The target is Elongator complex protein 5 from Agaricineae.

Target sequence: MILPPFNLPEGIILLITDELGAPGKFLLHRALAQQLKADKTAIILSVSESLARWKALATKSNLNLEQRLNKGSLTFIDALNHIQPNFESPNQALGLDIIFEQIRSRLDQSTDESPLVILDDLASLEWMGFPTISLTRFLRALRALCLKKNATLIILQHILNPEDPQELLRNMLQISTYHLEVRPLSSGRSGTVSGEVALHLGFSAPPNPVKLIPRSAALQYRLTDTGPEFFAKGTSEVVL

Starting binder sequence: DEDEDLDDLFDGLSDDDYIKKARKFFVKKYKGIRKKFKKLRKKSDSGDKDRDEFQELLKIFRRDNEEFEEVADELLERN

Predicted structure:
Amino acid sequence: MILPPFNLPEGIILLITDELGAPGKFLLHRALAQQLKADKTAIILSVSESLARWKALATKSNLNLEQRLNKGSLTFIDALNHIQPNFESPNQALGLDIIFEQIRSRLDQSTDESPLVILDDLASLEWMGFPTISLTRFLRALRALCLKKNATLIILQHILNPEDPQELLRNMLQISTYHLEVRPLSSGRSGTVSGEVALHLGFSAPPNPVKLIPRSAALQYRLTDTGPEFFAKGTSEVVL
Amino acid sequence: DEDEDLDDLFDGLSDDDYIKKARKFFVKKYKGIRKKFKKLRKKSDSGDKDRDEFQELLKIFRRDNEEFEEVADELLERN
């Protein structure tokens, strides 16, 4: 089970969407911390942030990423090290192919039952100008690989302009098992509330899904020095 | 320089106006970067100047992502 209080099953394709007023990357760090503290395999494909930034943020949750890198339980792939000038050619998405092979090779070497793969973030690849067809092909291949290996795949997607239809977002919903929707409150941060999270089905959801959390009953959260605290709307009782 | 430009751009705005202006700002920035990457791809010449320009564009892209995160954090801390 991953990401309390949502308690999602392992081996799923999880889409996390966020907005400017409510960043969702704290969910990536929560999942990573849980995985590595259980001494399990994690792979981070980072587009937006450096390893140094990831290390600094992990220290806040008392997690030494350098130690986990040296031990081999964590693999960090900085996508910008592999992107080549011709990445916009649909027939020559060489940077994505190299990244895919690194993930595949690492998963092939894993003896863990439930590896974790994090993509932070898909919007950055889109913003660079990768064609939607190239990104969709990459994501479908990554999904197939992760399902085959019983790996959990978590993808962060920034919704920069929620009024624009996004073809890539629609494609992601089609391949996802579950969707965590992180949204700001209409009044912004009110006292101790940082935002709210809803849990929706992806189109690939199993016949017996976990309990969903509609927008009307979204869990509110506050970000603290030690991590997020969740609570139901209209209560002060923390949900674990 | 750009930190000062950001502060000037968003000074005195309500939270709703801040979000709208920040969204437009980043949409414009990322559209510009995408156009620059497209220009480099259309140049099939792989000379040293083109390679240096590509690496500079990657640096700008990483910096813009850091600015995105800083603005998102500031929005979280407003009210």

All structures and binding effects described here are predicted by computation, and none is measured in the laboratory.

## Step 1: F68Y

F68Y, in helix 3 of the binder, is predicted to strengthen binding. Tyrosine adds a hydroxyl to the ring, which still lies against the target's Leu20, Trp127 and His158. Elsewhere, binder Arg41 trades its salt bridge with target Glu88 for a hydrogen bond to the backbone of target Gly129. These contacts offer no clear reason for the improvement. The variant becomes the reference, the design on which further substitutions are made and against which they are compared.

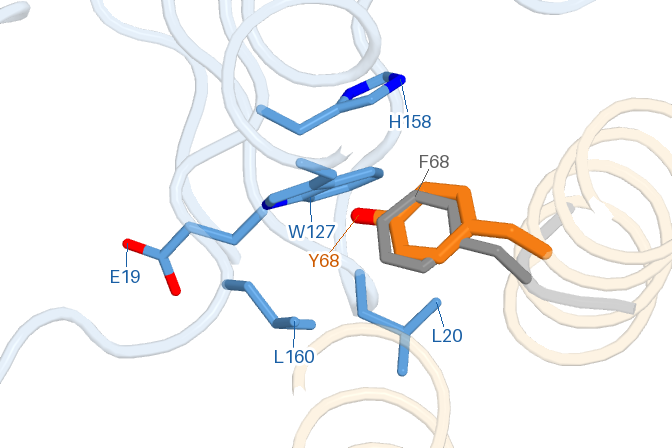
F68Y, with the old side chain in gray, the new one in orange, and target Glu19, Leu20, Trp127, His158 and Leu160 in blue. These views use one predicted model apiece and draw its polar contacts as dashes; the text counts only contacts that most of the models share.

## Step 2: V27N

V27N, in helix 2, leaves predicted binding about the same. Asparagine keeps valine's contact with target Leu160 and adds a hydrogen bond to target Asn161. Meanwhile, binder Arg34 loses its hydrogen bond to the backbone of target Glu126, so the two changes may cancel. The reference keeps Val27.

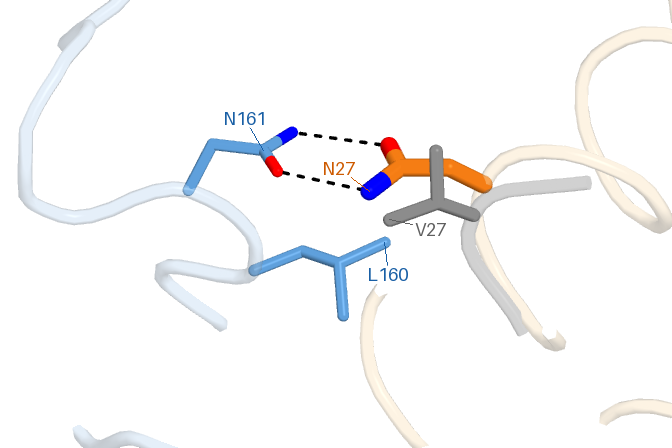
V27N beside target Leu160 and Asn161.

## Step 3: R34F

The helix 2 substitution R34F is computed to be neutral. Arginine touches target Gly129 and donates a hydrogen bond to the backbone of target Glu126. Phenylalanine still touches Gly129 and also reaches target Trp127, but its ring cannot make that bond. The new nonpolar contact perhaps only makes up for the lost polar one. The substitution is not kept.

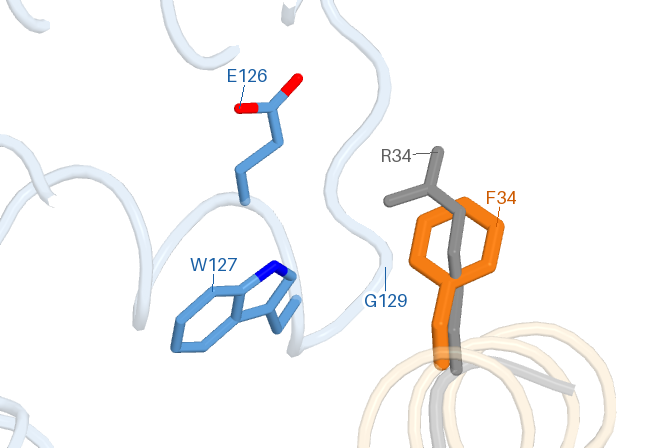
R34F with target Glu126, Trp127 and Gly129.

## Step 4: R23Q/I33L

Together, R23Q/I33L bring no appreciable change in predicted binding. Both positions lie in helix 2. Binder Arg23 only grazes the target's Glu19, Leu20, Leu160 and Pro162, whereas glutamine settles against Leu20. At position 33, isoleucine and leucine alike make only faint contact with target Trp127. Neither original side chain is closely engaged, which may explain the tolerance, although the separate effects are unknown. Neither substitution is carried forward.

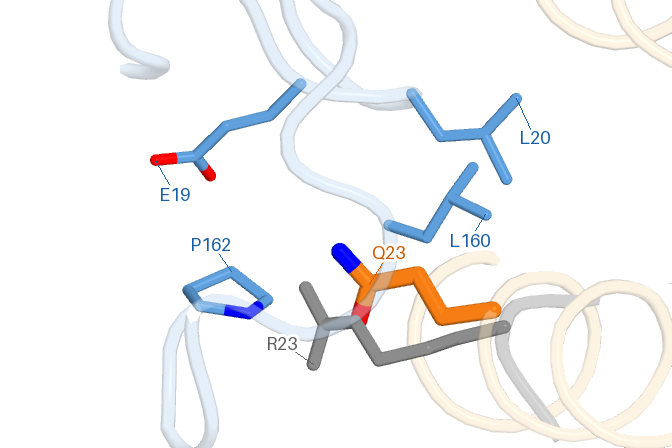
R23Q near target Glu19, Leu20, Leu160 and Pro162.

## Step 5: R62Y

R62Y, in helix 3, gives a large predicted loss. In the reference, binder Arg62 forms a salt bridge with target Asp78, hydrogen bonds to the backbone of target Val47 and Ser48, and rests against the target's Ser48, Glu49 and Leu80. A long, positively charged side chain suits this group of carboxylates and backbone oxygens, and tyrosine is rigid and uncharged. The variant cannot be placed reliably on the target, so its contacts are unknown. Arg62 stays.

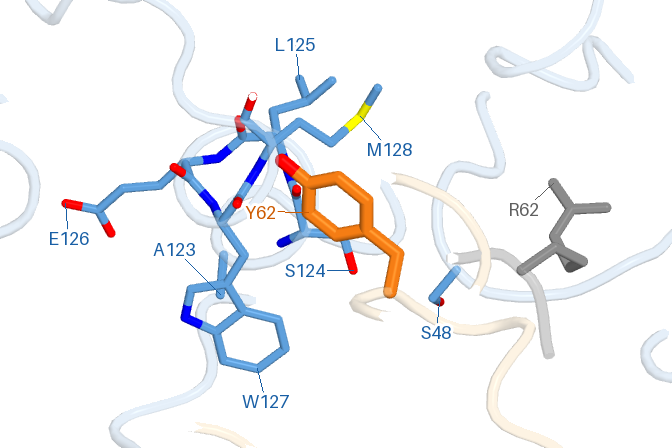
R62Y, overlaid on the reference's pose, with target Ser48 and the stretch from Ala123 to Met128.

## Step 6: R62M

R62M is predicted to weaken binding greatly, and it too yields no trustworthy model of the complex. Methionine is long and flexible like arginine, but it can neither pair with target Asp78 nor donate hydrogen bonds from its side chain. Since both an aromatic ring and a flexible chain fall short, the likely requirement is arginine's charged, hydrogen-bonding tip. The reference is unchanged.

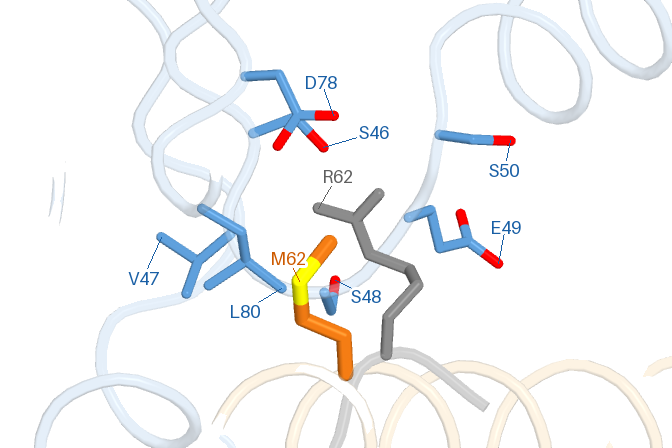
R62M, overlaid on the reference's pose, with target Ser46 to Ser50, Asp78 and Leu80.

## Step 7: F61Y

F61Y, in helix 3, is computed to be unfavorable. Binder Phe61 sits in a mostly nonpolar site formed by the target's Leu80, Ser124, Trp127 and Met128. Tyrosine hydrogen bonds to both the side chain and the backbone of Ser124 and stays against Met128, but it loses Leu80 and Trp127. Fitting a hydroxyl into this site may cost more than the new bonds repay. The reference retains phenylalanine.

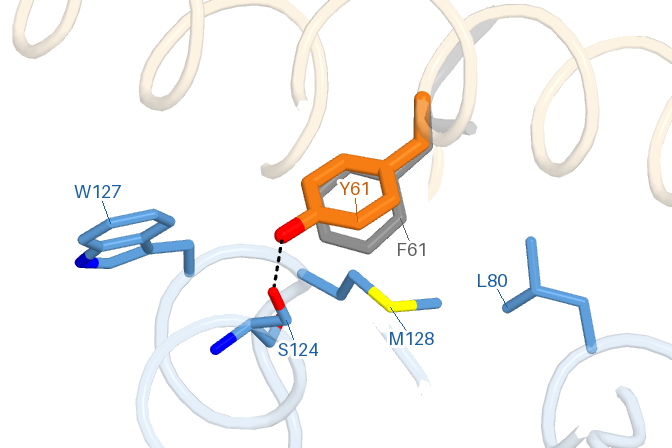
F61Y among target Leu80, Ser124, Trp127 and Met128.

## Step 8: R34Q

With R34Q there is a predicted gain. Glutamine preserves the hydrogen bond to the backbone of target Glu126 and lies against target Trp127 instead of Gly129. Binder Lys38 takes over the Gly129 contact, while binder Leu76 loses touch with target Leu223. At position 34, arginine offers the backbone bond and phenylalanine the Trp127 contact, so glutamine plausibly does better by combining them. The new reference carries F68Y/R34Q.

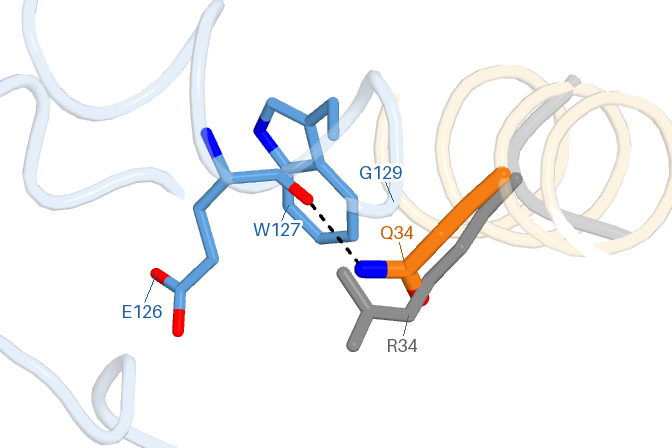
R34Q with target Glu126, Trp127 and Gly129.

## Step 9: F61L

Predicted binding is essentially unchanged by F61L. The smaller leucine keeps the contact with target Met128 but gives up target Leu80, Ser124 and Trp127. Binder Asn65 gains a hydrogen bond to Ser124, which may compensate.

This result refines the reading of step 7. Leucine also loses Leu80 and Trp127, so those losses alone do not account for the effect of tyrosine, and its polarity or extra length is the likelier cause. Leucine is not adopted.

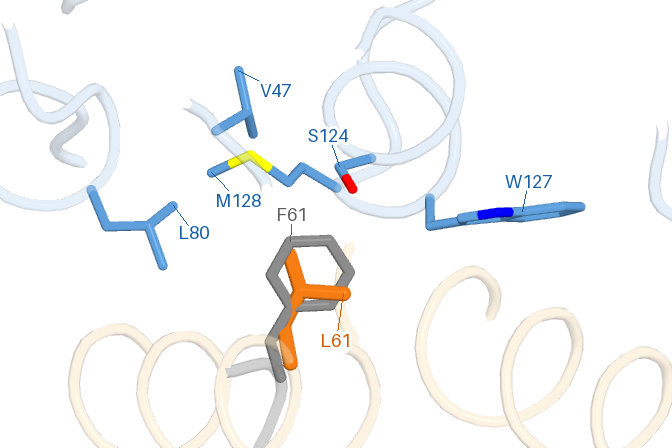
F61L among target Val47, Leu80, Ser124, Trp127 and Met128.

## Step 10: L40M

L40M, in helix 2, produces neither a clear gain nor a clear loss in the prediction. Leucine just brushes target Phe87, and methionine is similarly tentative with target Pro85 and Phe87. Elsewhere, binder Leu76 regains target Leu223, and binder Glu69 loses a salt bridge with target Lys25. Position 40 seems too peripheral for this exchange of nonpolar side chains to matter, and Leu40 remains.

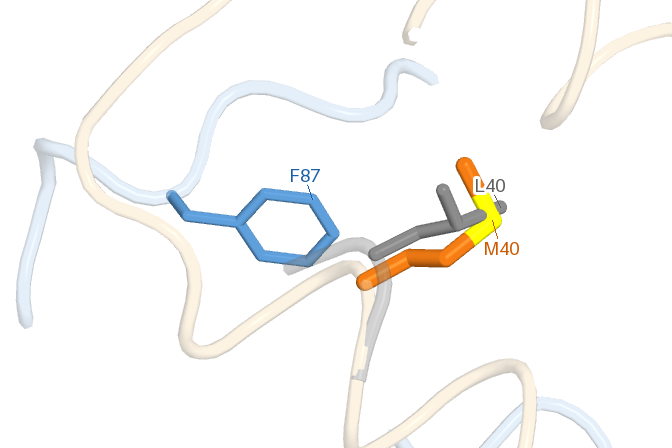
L40M near target Phe87.

## Step 11: F54Q

F54Q, in helix 3, is predicted to weaken binding. The ring of binder Phe54 covers the target's Ile83, Gln84 and Pro85, where a helix runs into a loop. Glutamine leaves this patch and touches target Phe87 instead. Other contacts appear, including binder Leu58 with Gln84, while binder Asn65 loses a hydrogen bond to the backbone of target Ser48. A polar amide is probably a poor replacement for a broad ring against isoleucine and proline. The reference keeps Phe54.

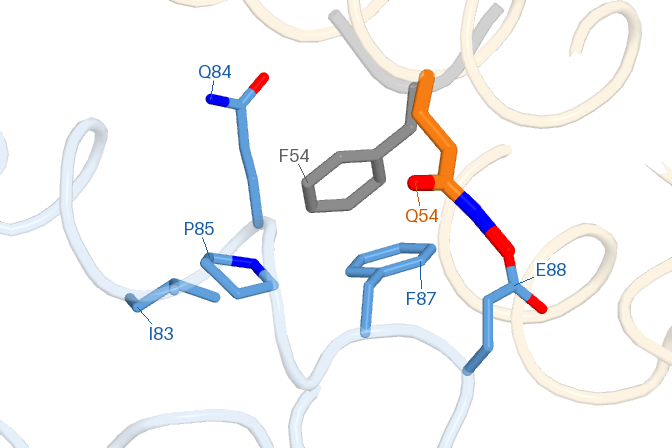
F54Q with target Ile83, Gln84, Pro85, Phe87 and Glu88.

## Step 12: F37M

The computed effect of F37M, in helix 2, is negligible. Methionine rests against target Met128 just as phenylalanine does, suggesting that this contact needs nonpolar surface but not necessarily a ring. Binder Arg41 and Ser46 pick up contacts with target Phe130 and Phe87, respectively, without an overall benefit. The substitution is set aside.

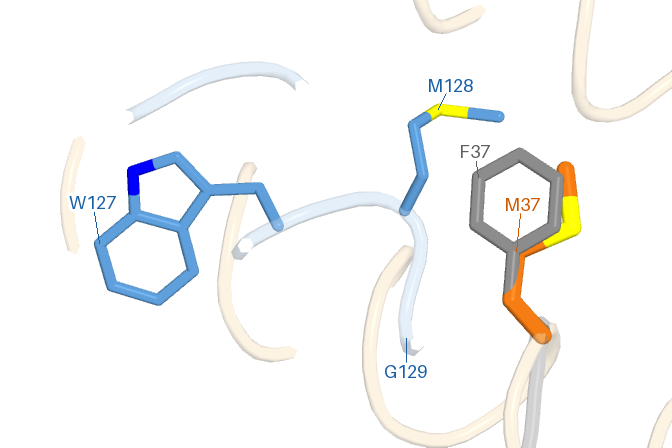
F37M beside target Trp127, Met128 and Gly129.

## Step 13: D15S

D15S, in helix 2, is computed to be neutral. Binder Asp15 forms a salt bridge with Arg189 in a target loop, and the uncharged serine hardly reaches that residue. The salt bridge between binder Glu69 and target Lys25 also disappears. Such pairs can contribute little when water competes for the charges, which may be the case here. The reference keeps Asp15.

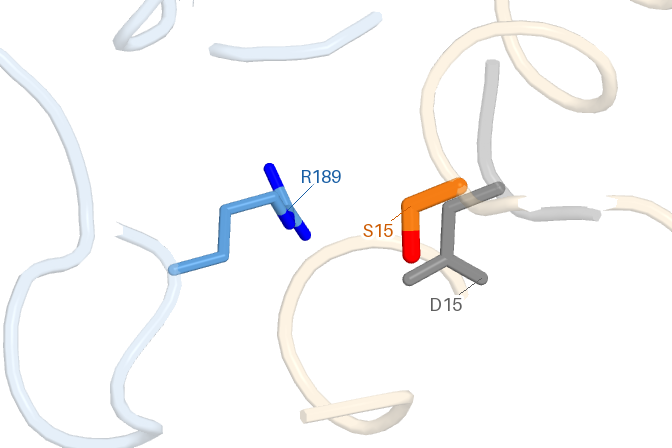
D15S near target Arg189.

## Step 14: F37Y/E69Q

F37Y/E69Q leaves predicted binding roughly where it was. Tyrosine at binder position 37 extends beyond target Met128 to touch target Ile83, Gly129 and Phe130. In helix 3, binder Glu69 pairs with target Lys25 but also sits close to the like charge of target Glu49. Glutamine removes both the attraction and the repulsion, and makes only glancing contact with those residues and target Arg53. The substitutions could each be neutral or could offset one another. Neither is kept.

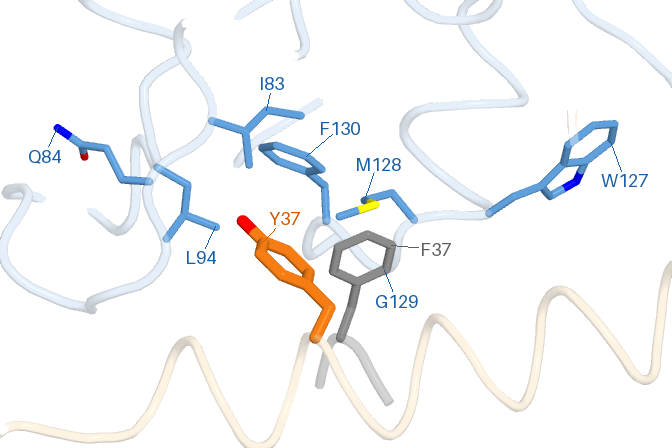
F37Y with target Ile83, Gln84, Leu94 and Trp127 to Phe130.

## Step 15: R62Y

R62Y, now made on the reference containing Gln34, is computed to be strongly unfavorable. Here binder Arg62 touches target Glu49 and Leu80 and keeps its salt bridge with target Asp78, without the backbone hydrogen bonds seen earlier. As before, the tyrosine variant has no dependable bound arrangement. Because the salt bridge is common to both references, it is the strongest candidate for what makes arginine so important. Arg62 is retained.

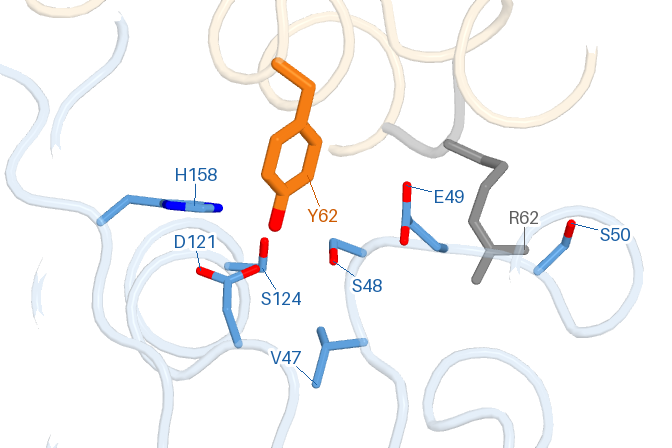
R62Y, overlaid on the reference's pose, with target Val47 to Ser50, Asp121, Ser124 and His158.

## Step 16: V27Y/S46W

V27Y/S46W is predicted to strengthen binding. Where binder Val27 touches target Leu160, the longer tyrosine lies against target Trp127 and Asn161 and hydrogen bonds to target Asp164. Ser46, in the binder loop between helices 2 and 3, has no lasting contact with the target, whereas tryptophan meets target Pro85, a good partner for an aromatic face. Binder Arg51 also reaches Pro85, and binder Arg62 gains a hydrogen bond to target Asn81.

Both larger side chains engage new surface, but neither is tested alone, so the gain belongs to the pair. Both are carried forward.

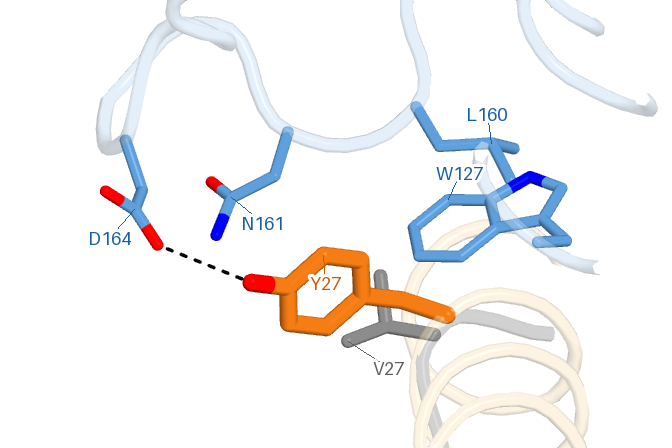
V27Y with target Trp127, Leu160, Asn161 and Asp164.

## The final design

The best design overall carries V27Y/R34Q/S46W/F68Y. It shows a large predicted gain over the starting binder, and its interface is modelled with confidence.

Final binder sequence: DEDEDLDDLFDGLSDDDYIKKARKFFYKKYKGIQKKFKKLRKKSDWGDKDRDEFQELLKIFRRDNEEYEEVADELLERN

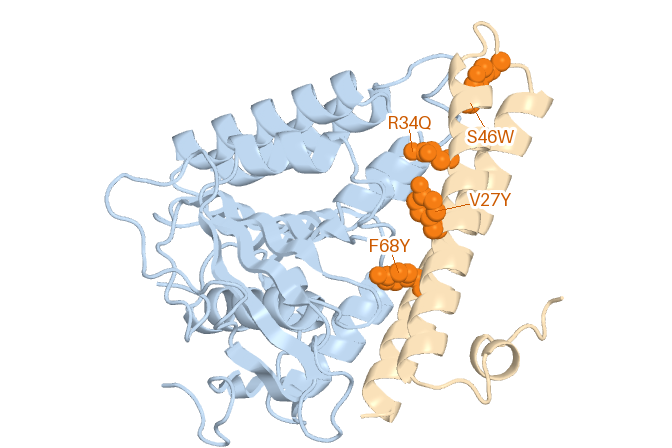
The final complex, with the target in pale blue, the binder in pale orange and the side chains that differ from the start as orange spheres.

## What the predictions favor

Above all, the predictions favor arginine at binder position 62, paired with target Asp78. They also favor nonpolar side chains at two positions in helix 3: phenylalanine at 54, over target Ile83 and Pro85, and phenylalanine or leucine at 61, against target Met128. Tyrosine is preferred to phenylalanine at 68, near target Leu20 and His158, for reasons the contacts leave open.

In helix 2, the preferred residue at 34 is glutamine, which both bonds to the backbone of target Glu126 and touches target Trp127. Binder Tyr27 and Trp46 are favored as a pair, reaching target Asp164 and Pro85, respectively. Binder positions 15, 23, 33, 37, 40 and 69 tolerate the substitutions tried, some only tested in pairs, with no predicted benefit.

The changes to avoid are an uncharged replacement for binder Arg62, tyrosine at 61 and glutamine at 54. An added hydrogen bond is not enough to predict stronger binding, as asparagine at 27 and tyrosine at 61 show, so polar contacts are best sought where the surrounding interactions can be preserved.